Interviewer: The target is phosphoribosylglycinamide formyltransferase from Myxococcota: MSDDLLGRVRAIIEALPETSEKLSHGSPTWWGGKRTFATFHSGSYDEGRPGVWIKLPEGAQEDLIATDPDRFYRPKYLGHKGWVGVRLVPRANWAEVESLLVEGYTTVAPKRALDQLK

The starting antibody Fv, with heavy (HC) and light (LC) chains each numbered sequentially, is: VH: QVQLVESGGGVVRPGRSLRLSCAASGFTSDIYQDNWVRQAPGKGLEWVAYIVSYNGKKYYRDSVKGRFTISRDDSKNTLYLQMNSLRTEDTAVYYCARLYYEYSSETGELEPAYVWGLGTTVTVSS VL: DIVMTQSPLSLSVTPGEPASISCRSSQSLDDDGGMVSLDWYLQKPGHSPQLLIYLVSIRHSGVPDRFSGSGSGTEYTLKISRVEAEDVGVYYCMQDGPYGSTFGQGTKLEIK

In silico complex, binder last:
Amino acid sequence: MSDDLLGRVRAIIEALPETSEKLSHGSPTWWGGKRTFATFHSGSYDEGRPGVWIKLPEGAQEDLIATDPDRFYRPKYLGHKGWVGVRLVPRANWAEVESLLVEGYTTVAPKRALDQLK
Amino acid sequence: QVQLVESGGGVVRPGRSLRLSCAASGFTSDIYQDNWVRQAPGKGLEWVAYIVSYNGKKYYRDSVKGRFTISRDDSKNTLYLQMNSLRTEDTAVYYCARLYYEYSSETGELEPAYVWGLGTTVTVSS
Amino acid sequence: DIVMTQSPLSLSVTPGEPASISCRSSQSLDDDGGMVSLDWYLQKPGHSPQLLIYLVSIRHSGVPDRFSGSGSGTEYTLKISRVEAEDVGVYYCMQDGPYGSTFGQGTKLEIK
């Protein structure tokens, strides 16, 4: 088990207020309050390449994929809803992953939780 | 061959306590969610509580929160439900169920798999 | 807790005919394009529940293609295009969220 990749994603998210984690279809999935914003995939949907799927504001998926299609992709099931897949191999940019996870979180988290980030 | 076996049910008066156990065997995955689900006589299924194996997070139905505690003893591969301050509306058959994941030969993707026990009966009456 | 309300609560169907079961949630499960964990289970007489459909519309492996799921927001539907004798049992919808899971009341399907 690659606890390094999942553990790093989990550590980023656990630092954010009012997050929950639960399995959905074998994948750790995170809520900010009552809404999902991230799910981790060990590679079954991307030719064995682990990644994190993140809910982002409208247009962000297309922009990220256009900028770097080697690192960003349209995920199965959720891509039509604007989610972006972020490949974590061969080498993840963890500052970028953290920034995207926080951005995803801020799109769904309740105001009470967002106020704690300040 | 995977198996879940519940025990600890019985007849008690309101206000008393019971502890249910669920012994698991034959499982090889360490990533799973263990659940207690109950079914009152003549009613449908009702989730009571669950615990996630890899982070230990616990969740409770509002009507049992503060009275029931879900826990696991990994050394015994056993799930527990401690039920305090029992009420007549807690009368039900209590099932344990394990949600885990396996590859489908049909799709090549991970999909959920549930295994359920046969249930243990809890009756709370005067 | 989110309340899941099924209708009808009972169906009597002639073999070969279609059946439709609806499930309504007390609040939207998918208002902002999030992930919707809405599942359908069948509990056959004397057996444990078996998963039919997950994530609203994905058939579990081994489930015949005559079963289909659809829906969004607060309204979700399970359809059986041609009911067979083996389909007898109680059908449950279930939502699975960060604060717990909730089942609908169940829909009993019988053969006429």

Designer: All structures and binding effects here are model predictions, and experiments might show something different.

Interviewer: What comes of combining HC tyrosine 101 to leucine, LC aspartate 31 to glutamate and LC glycine 33 to serine?

Designer: The mutant is superior to the start by the score and becomes the best design so far. HC Tyr101 lies against target Leu23, His25 and Gly26, whereas leucine keeps only Gly26, and HC Leu99 and LC Asp39 now meet His25. LC 31 still has no stable partner, and LC 33 keeps its backbone hydrogen bond to target Trp83. Hydrogen bonds to target Thr36, Lys55 and Tyr77 disappear. This mutant alone cannot tell us which replacement helps.

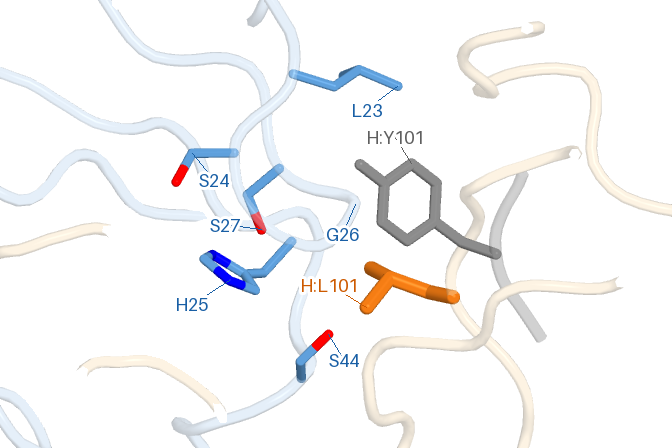
HC tyrosine 101 to leucine, with the old side chain gray, the new one orange, and target residues including Leu23, His25 and Gly26 blue. These views use one predicted model apiece and draw its polar contacts as dashes; the text counts only contacts that most of the models share.

Interviewer: And reversing just one, HC leucine 101 to tyrosine?

Designer: That is inferior by the score, so leucine stays. Tyrosine hydrogen-bonds to the backbone of target His25, but HC Leu99, HC Pro112 and LC Asp39 lose contacts with that histidine. The smaller leucine probably lets its neighbors settle around it.

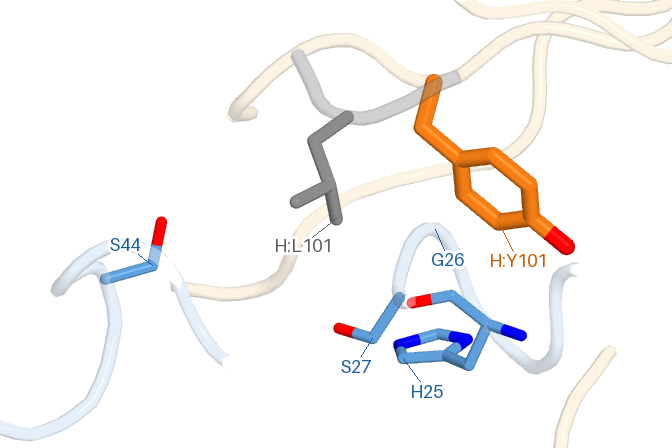
HC leucine 101 to tyrosine, beside target His25 and Gly26.

Interviewer: What about HC glutamine 33 to tryptophan, HC proline 112 to histidine and LC glycine 97 to tyrosine together?

Designer: By the score, this mutant is far inferior and is dropped. Beforehand, HC Pro112 rests on target His25, while HC Gln33 and LC Gly97 graze target Lys22. Afterward, the antibody cannot be placed reliably. The larger side chains may crowd the interface, but none can be blamed individually.

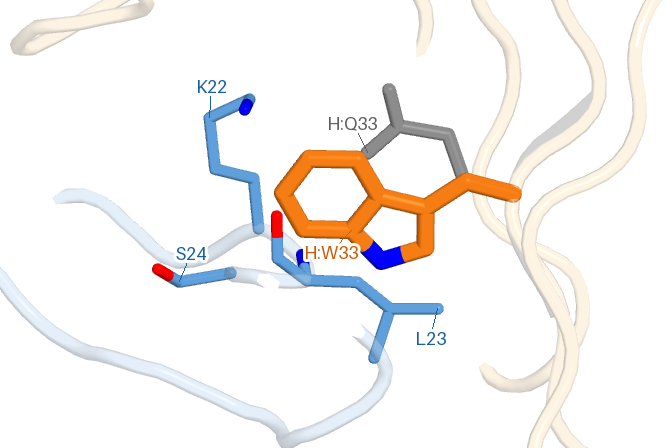
HC glutamine 33 to tryptophan, overlaid on the earlier design's pose near target Lys22, Leu23 and Ser24.

Interviewer: How does LC aspartate 39 to leucine fare?

Designer: It is about level by the score, so aspartate remains. Leucine gives up the hydrogen bond to target His25 but still touches it. New packing elsewhere, on target Gly26 and Tyr77, may offset the loss.

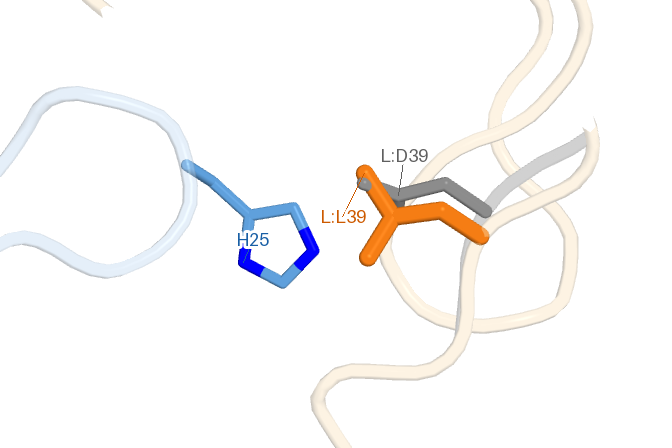
LC aspartate 39 to leucine, next to target His25.

Interviewer: And LC aspartate 96 to asparagine?

Designer: Far inferior by the score, and it is not kept. Aspartate forms a salt bridge with target Lys22, and with asparagine no trustworthy binding arrangement is predicted. Since asparagine is nearly the same size but neutral, the negative charge seems to be what matters.

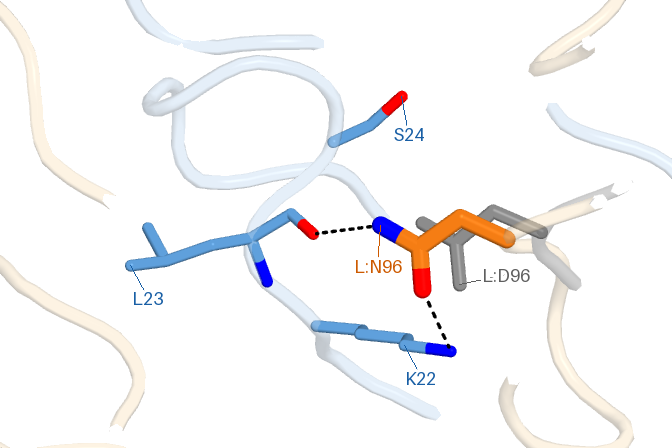
LC aspartate 96 to asparagine, near target Lys22, Leu23 and Ser24.

Interviewer: What happens with LC serine 37 to leucine?

Designer: This one is superior by the score and is carried forward. Serine's hydrogen bond to target Ser24 gives way to packing against Ser24 and Trp31. HC Gln33 also gains a hydrogen bond to the backbone of target Leu23, and HC Leu99 reaches target Leu23 and Gly26. A nonpolar side chain long enough to meet the tryptophan ring appears to suit this spot.

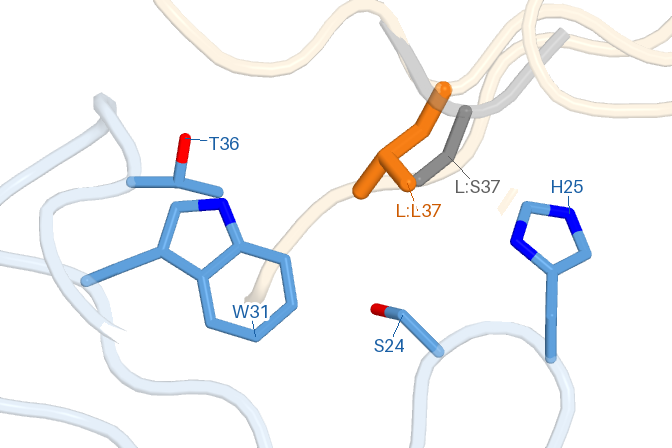
LC serine 37 to leucine, among target Ser24, His25, Trp31 and Thr36.

Interviewer: What does HC leucine 110 to proline do?

Designer: The mutant is comparable by the score, so the best design so far keeps leucine. Contact shifts from target Ser44 to Tyr45, apparently an even exchange.

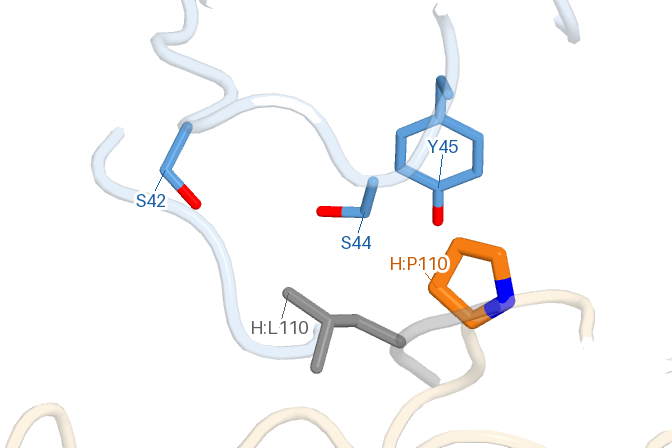
HC leucine 110 to proline, beside target Ser44 and Tyr45.

Interviewer: How about LC methionine 35 to leucine?

Designer: It is inferior by the score, and methionine stays. Both residues nestle against target Thr36, Leu78 and Trp83 and bond to Thr36 through their backbone. Elsewhere, LC Glu31 gains contact with target Arg35, but the HC loses contacts with target Lys22 and Leu23. Branched leucine may fit less easily than flexible methionine, shifting how the antibody sits.

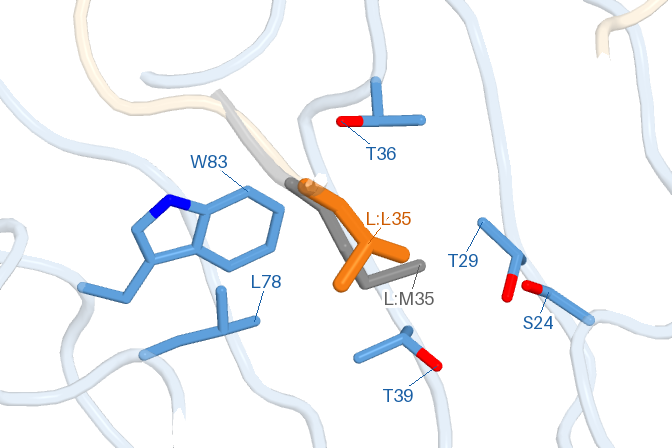
LC methionine 35 to leucine, among target Thr36, Leu78 and Trp83.

Interviewer: And LC glutamate 31 to histidine?

Designer: Essentially unchanged by the score, so glutamate is retained. Histidine leans on target Arg35, which glutamate only brushes, but the closer contact brings no evident benefit.

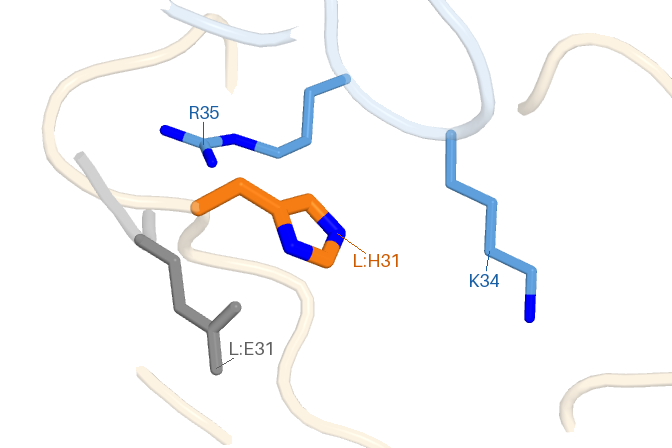
LC glutamate 31 to histidine, near target Lys34 and Arg35.

Interviewer: What follows from HC glutamate 109 to glutamine?

Designer: The two are about equal by the score, and glutamate stays. The salt bridge to target Lys76 and the packing on Tyr45 go, while glutamine meets target Ser44 and other residues pick up target Gly43 and Arg35. Unlike the bridge to Lys22, this one looks dispensable.

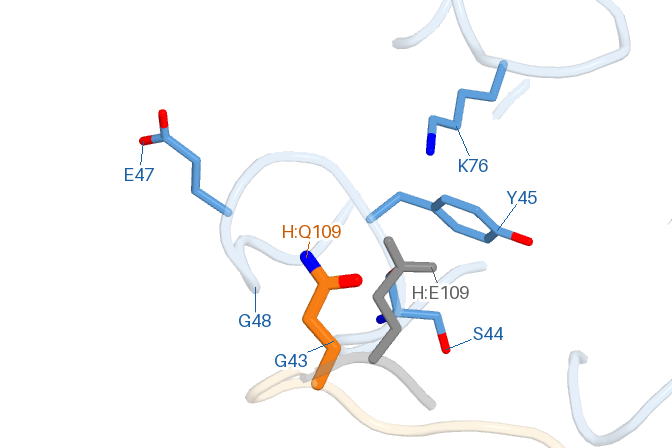
HC glutamate 109 to glutamine, with target Ser44, Tyr45 and Lys76.

Interviewer: What about LC methionine 35 to phenylalanine?

Designer: By the score it is inferior, so it is set aside. The ring keeps methionine's partners and adds target Thr29 and Thr39, yet HC Leu99 loses touch with target Leu23, as it does with leucine at LC 35. A flexible, unbranched chain may matter more here than added contact.

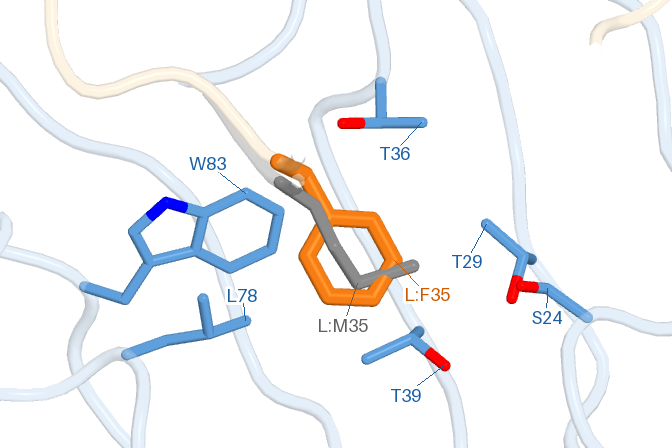
LC methionine 35 to phenylalanine, among target Thr29, Thr36, Thr39, Leu78 and Trp83.

Interviewer: How does HC leucine 99 to aspartate turn out?

Designer: It is far superior by the score and becomes the best design so far. Leucine, in the third HC binding loop, simply rests against target Leu23, His25 and Gly26. Aspartate still touches Leu23 and His25, and hydrogen-bonds to the backbone of His25 and Gly26. Its carboxylate probably satisfies backbone NH groups in this target loop, which leucine cannot do. Elsewhere, LC Asp96 gains a hydrogen bond to target Ser24, and HC Ile31 meets target Pro28.

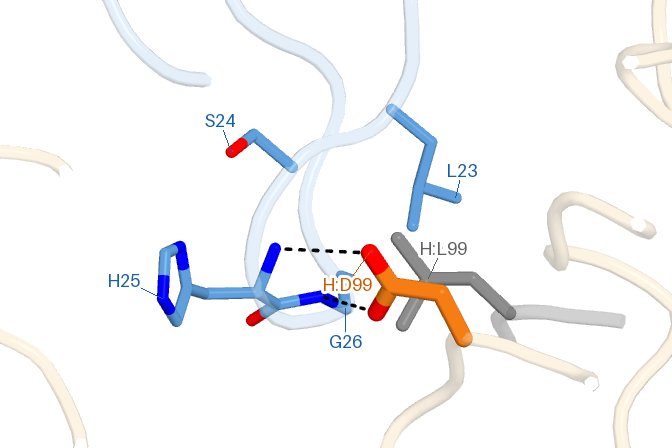
HC leucine 99 to aspartate, beside target Leu23, Ser24, His25 and Gly26.

Interviewer: And LC glycine 97 to lysine?

Designer: That mutant is far inferior by the score, so glycine remains. Both residues only skim target Lys22 and Trp31, and lysine also grazes target Lys34, so the contacts hardly explain so large a drop. Bulk or positive charge near those lysines may be responsible, and HC Val52 does lose contact with Lys22.

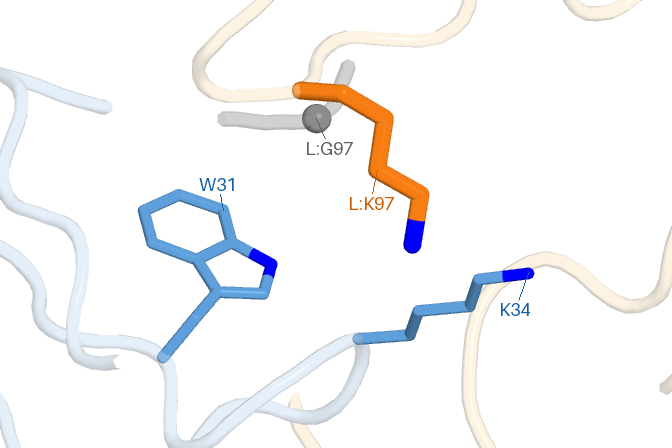
LC glycine 97 to lysine, near target Trp31 and Lys34.

Interviewer: What does HC leucine 110 to proline do in the current design?

Designer: Here it is superior by the score and is adopted. Proline keeps leucine's contact with target Ser44 and adds Tyr45. HC Leu101 also reaches Tyr45 and HC Tyr103 hydrogen-bonds to Ser44, although LC Asp32 loses a salt bridge to target Arg35. Only HC Asp99 distinguishes this from the earlier proline mutant, so it may position the loop where proline's rigidity becomes useful.

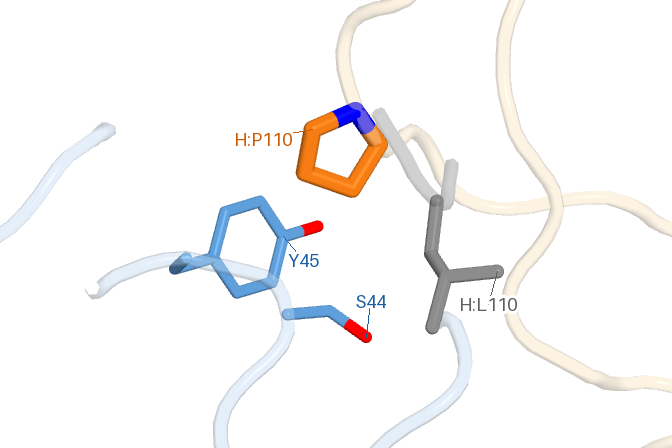
HC leucine 110 to proline, with target Ser44 and Tyr45.

Interviewer: How about LC serine 33 to glycine?

Designer: It is roughly tied by the score, and serine stays. Glycine loses the packing against target Lys81 but preserves the backbone hydrogen bond to target Trp83, suggesting that the side chain contributes little.

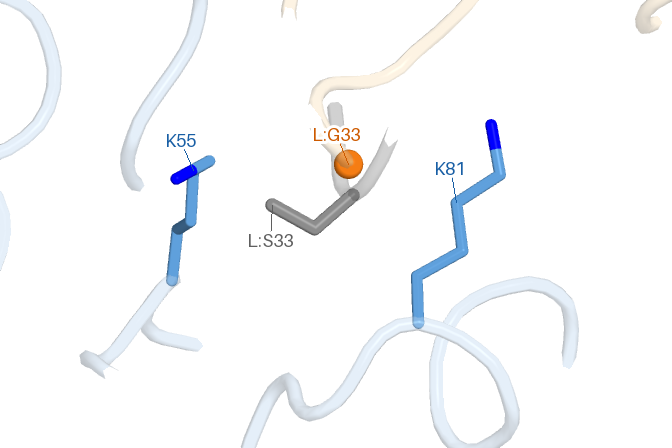
LC serine 33 to glycine, near target Lys55 and Lys81.

Interviewer: And HC tyrosine 100 to histidine?

Designer: By the score there is little difference, so tyrosine is kept. It makes only glancing contact with target Leu23 and Gly26, and histidine just brushes Gly26.

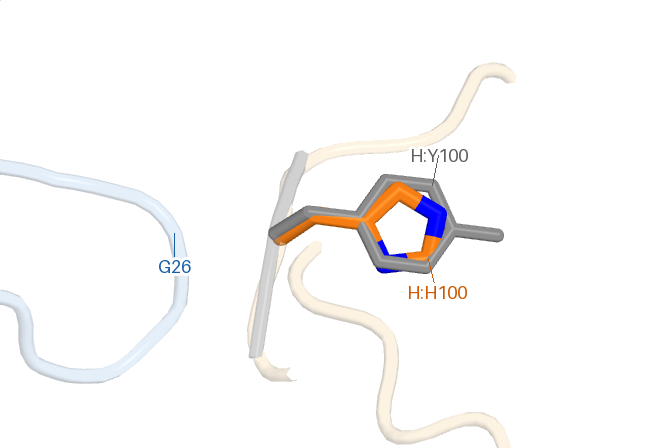
HC tyrosine 100 to histidine, beside target Gly26.

Interviewer: Which design ranks highest overall?

Designer: The one carrying HC Asp99, Leu101 and Pro110 with LC Glu31, Ser33 and Leu37. It is far superior to the start by the score, and its interface is predicted with confidence. Its sequence is: VH: QVQLVESGGGVVRPGRSLRLSCAASGFTSDIYQDNWVRQAPGKGLEWVAYIVSYNGKKYYRDSVKGRFTISRDDSKNTLYLQMNSLRTEDTAVYYCARDYLEYSSETGEPEPAYVWGLGTTVTVSS VL: DIVMTQSPLSLSVTPGEPASISCRSSQSLDEDSGMVLLDWYLQKPGHSPQLLIYLVSIRHSGVPDRFSGSGSGTEYTLKISRVEAEDVGVYYCMQDGPYGSTFGQGTKLEIK

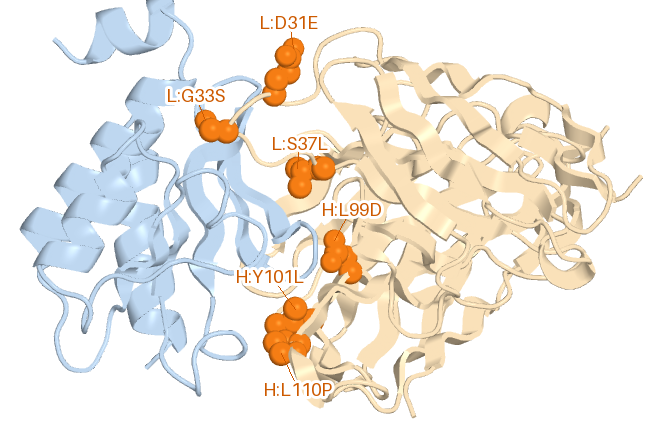
The whole final complex, with the target pale blue, the binder pale orange, and side chains that differ from the start as orange spheres.

Interviewer: So what does this target want from a binder?

Designer: The predictions favor a close fit around the target stretch from Lys22 to Gly26, held by aspartates: LC Asp96 for the charge of Lys22, and HC Asp99 for the backbone of His25 and Gly26. Around them, they favor leucine over tyrosine at HC 101, nonpolar leucine at LC 37 against target Trp31, and flexible methionine at LC 35 against target Thr36, Leu78 and Trp83. Once HC Asp99 is present, proline at HC 110 suits target Ser44 and Tyr45. LC 31, 33 and 39 and HC 100 and 109 tolerate the replacements tried.

The predictions argue against neutralizing LC Asp96, putting leucine or phenylalanine at LC 35, replacing LC Gly97 with lysine, or enlarging HC 33, HC 112 and LC 97 together.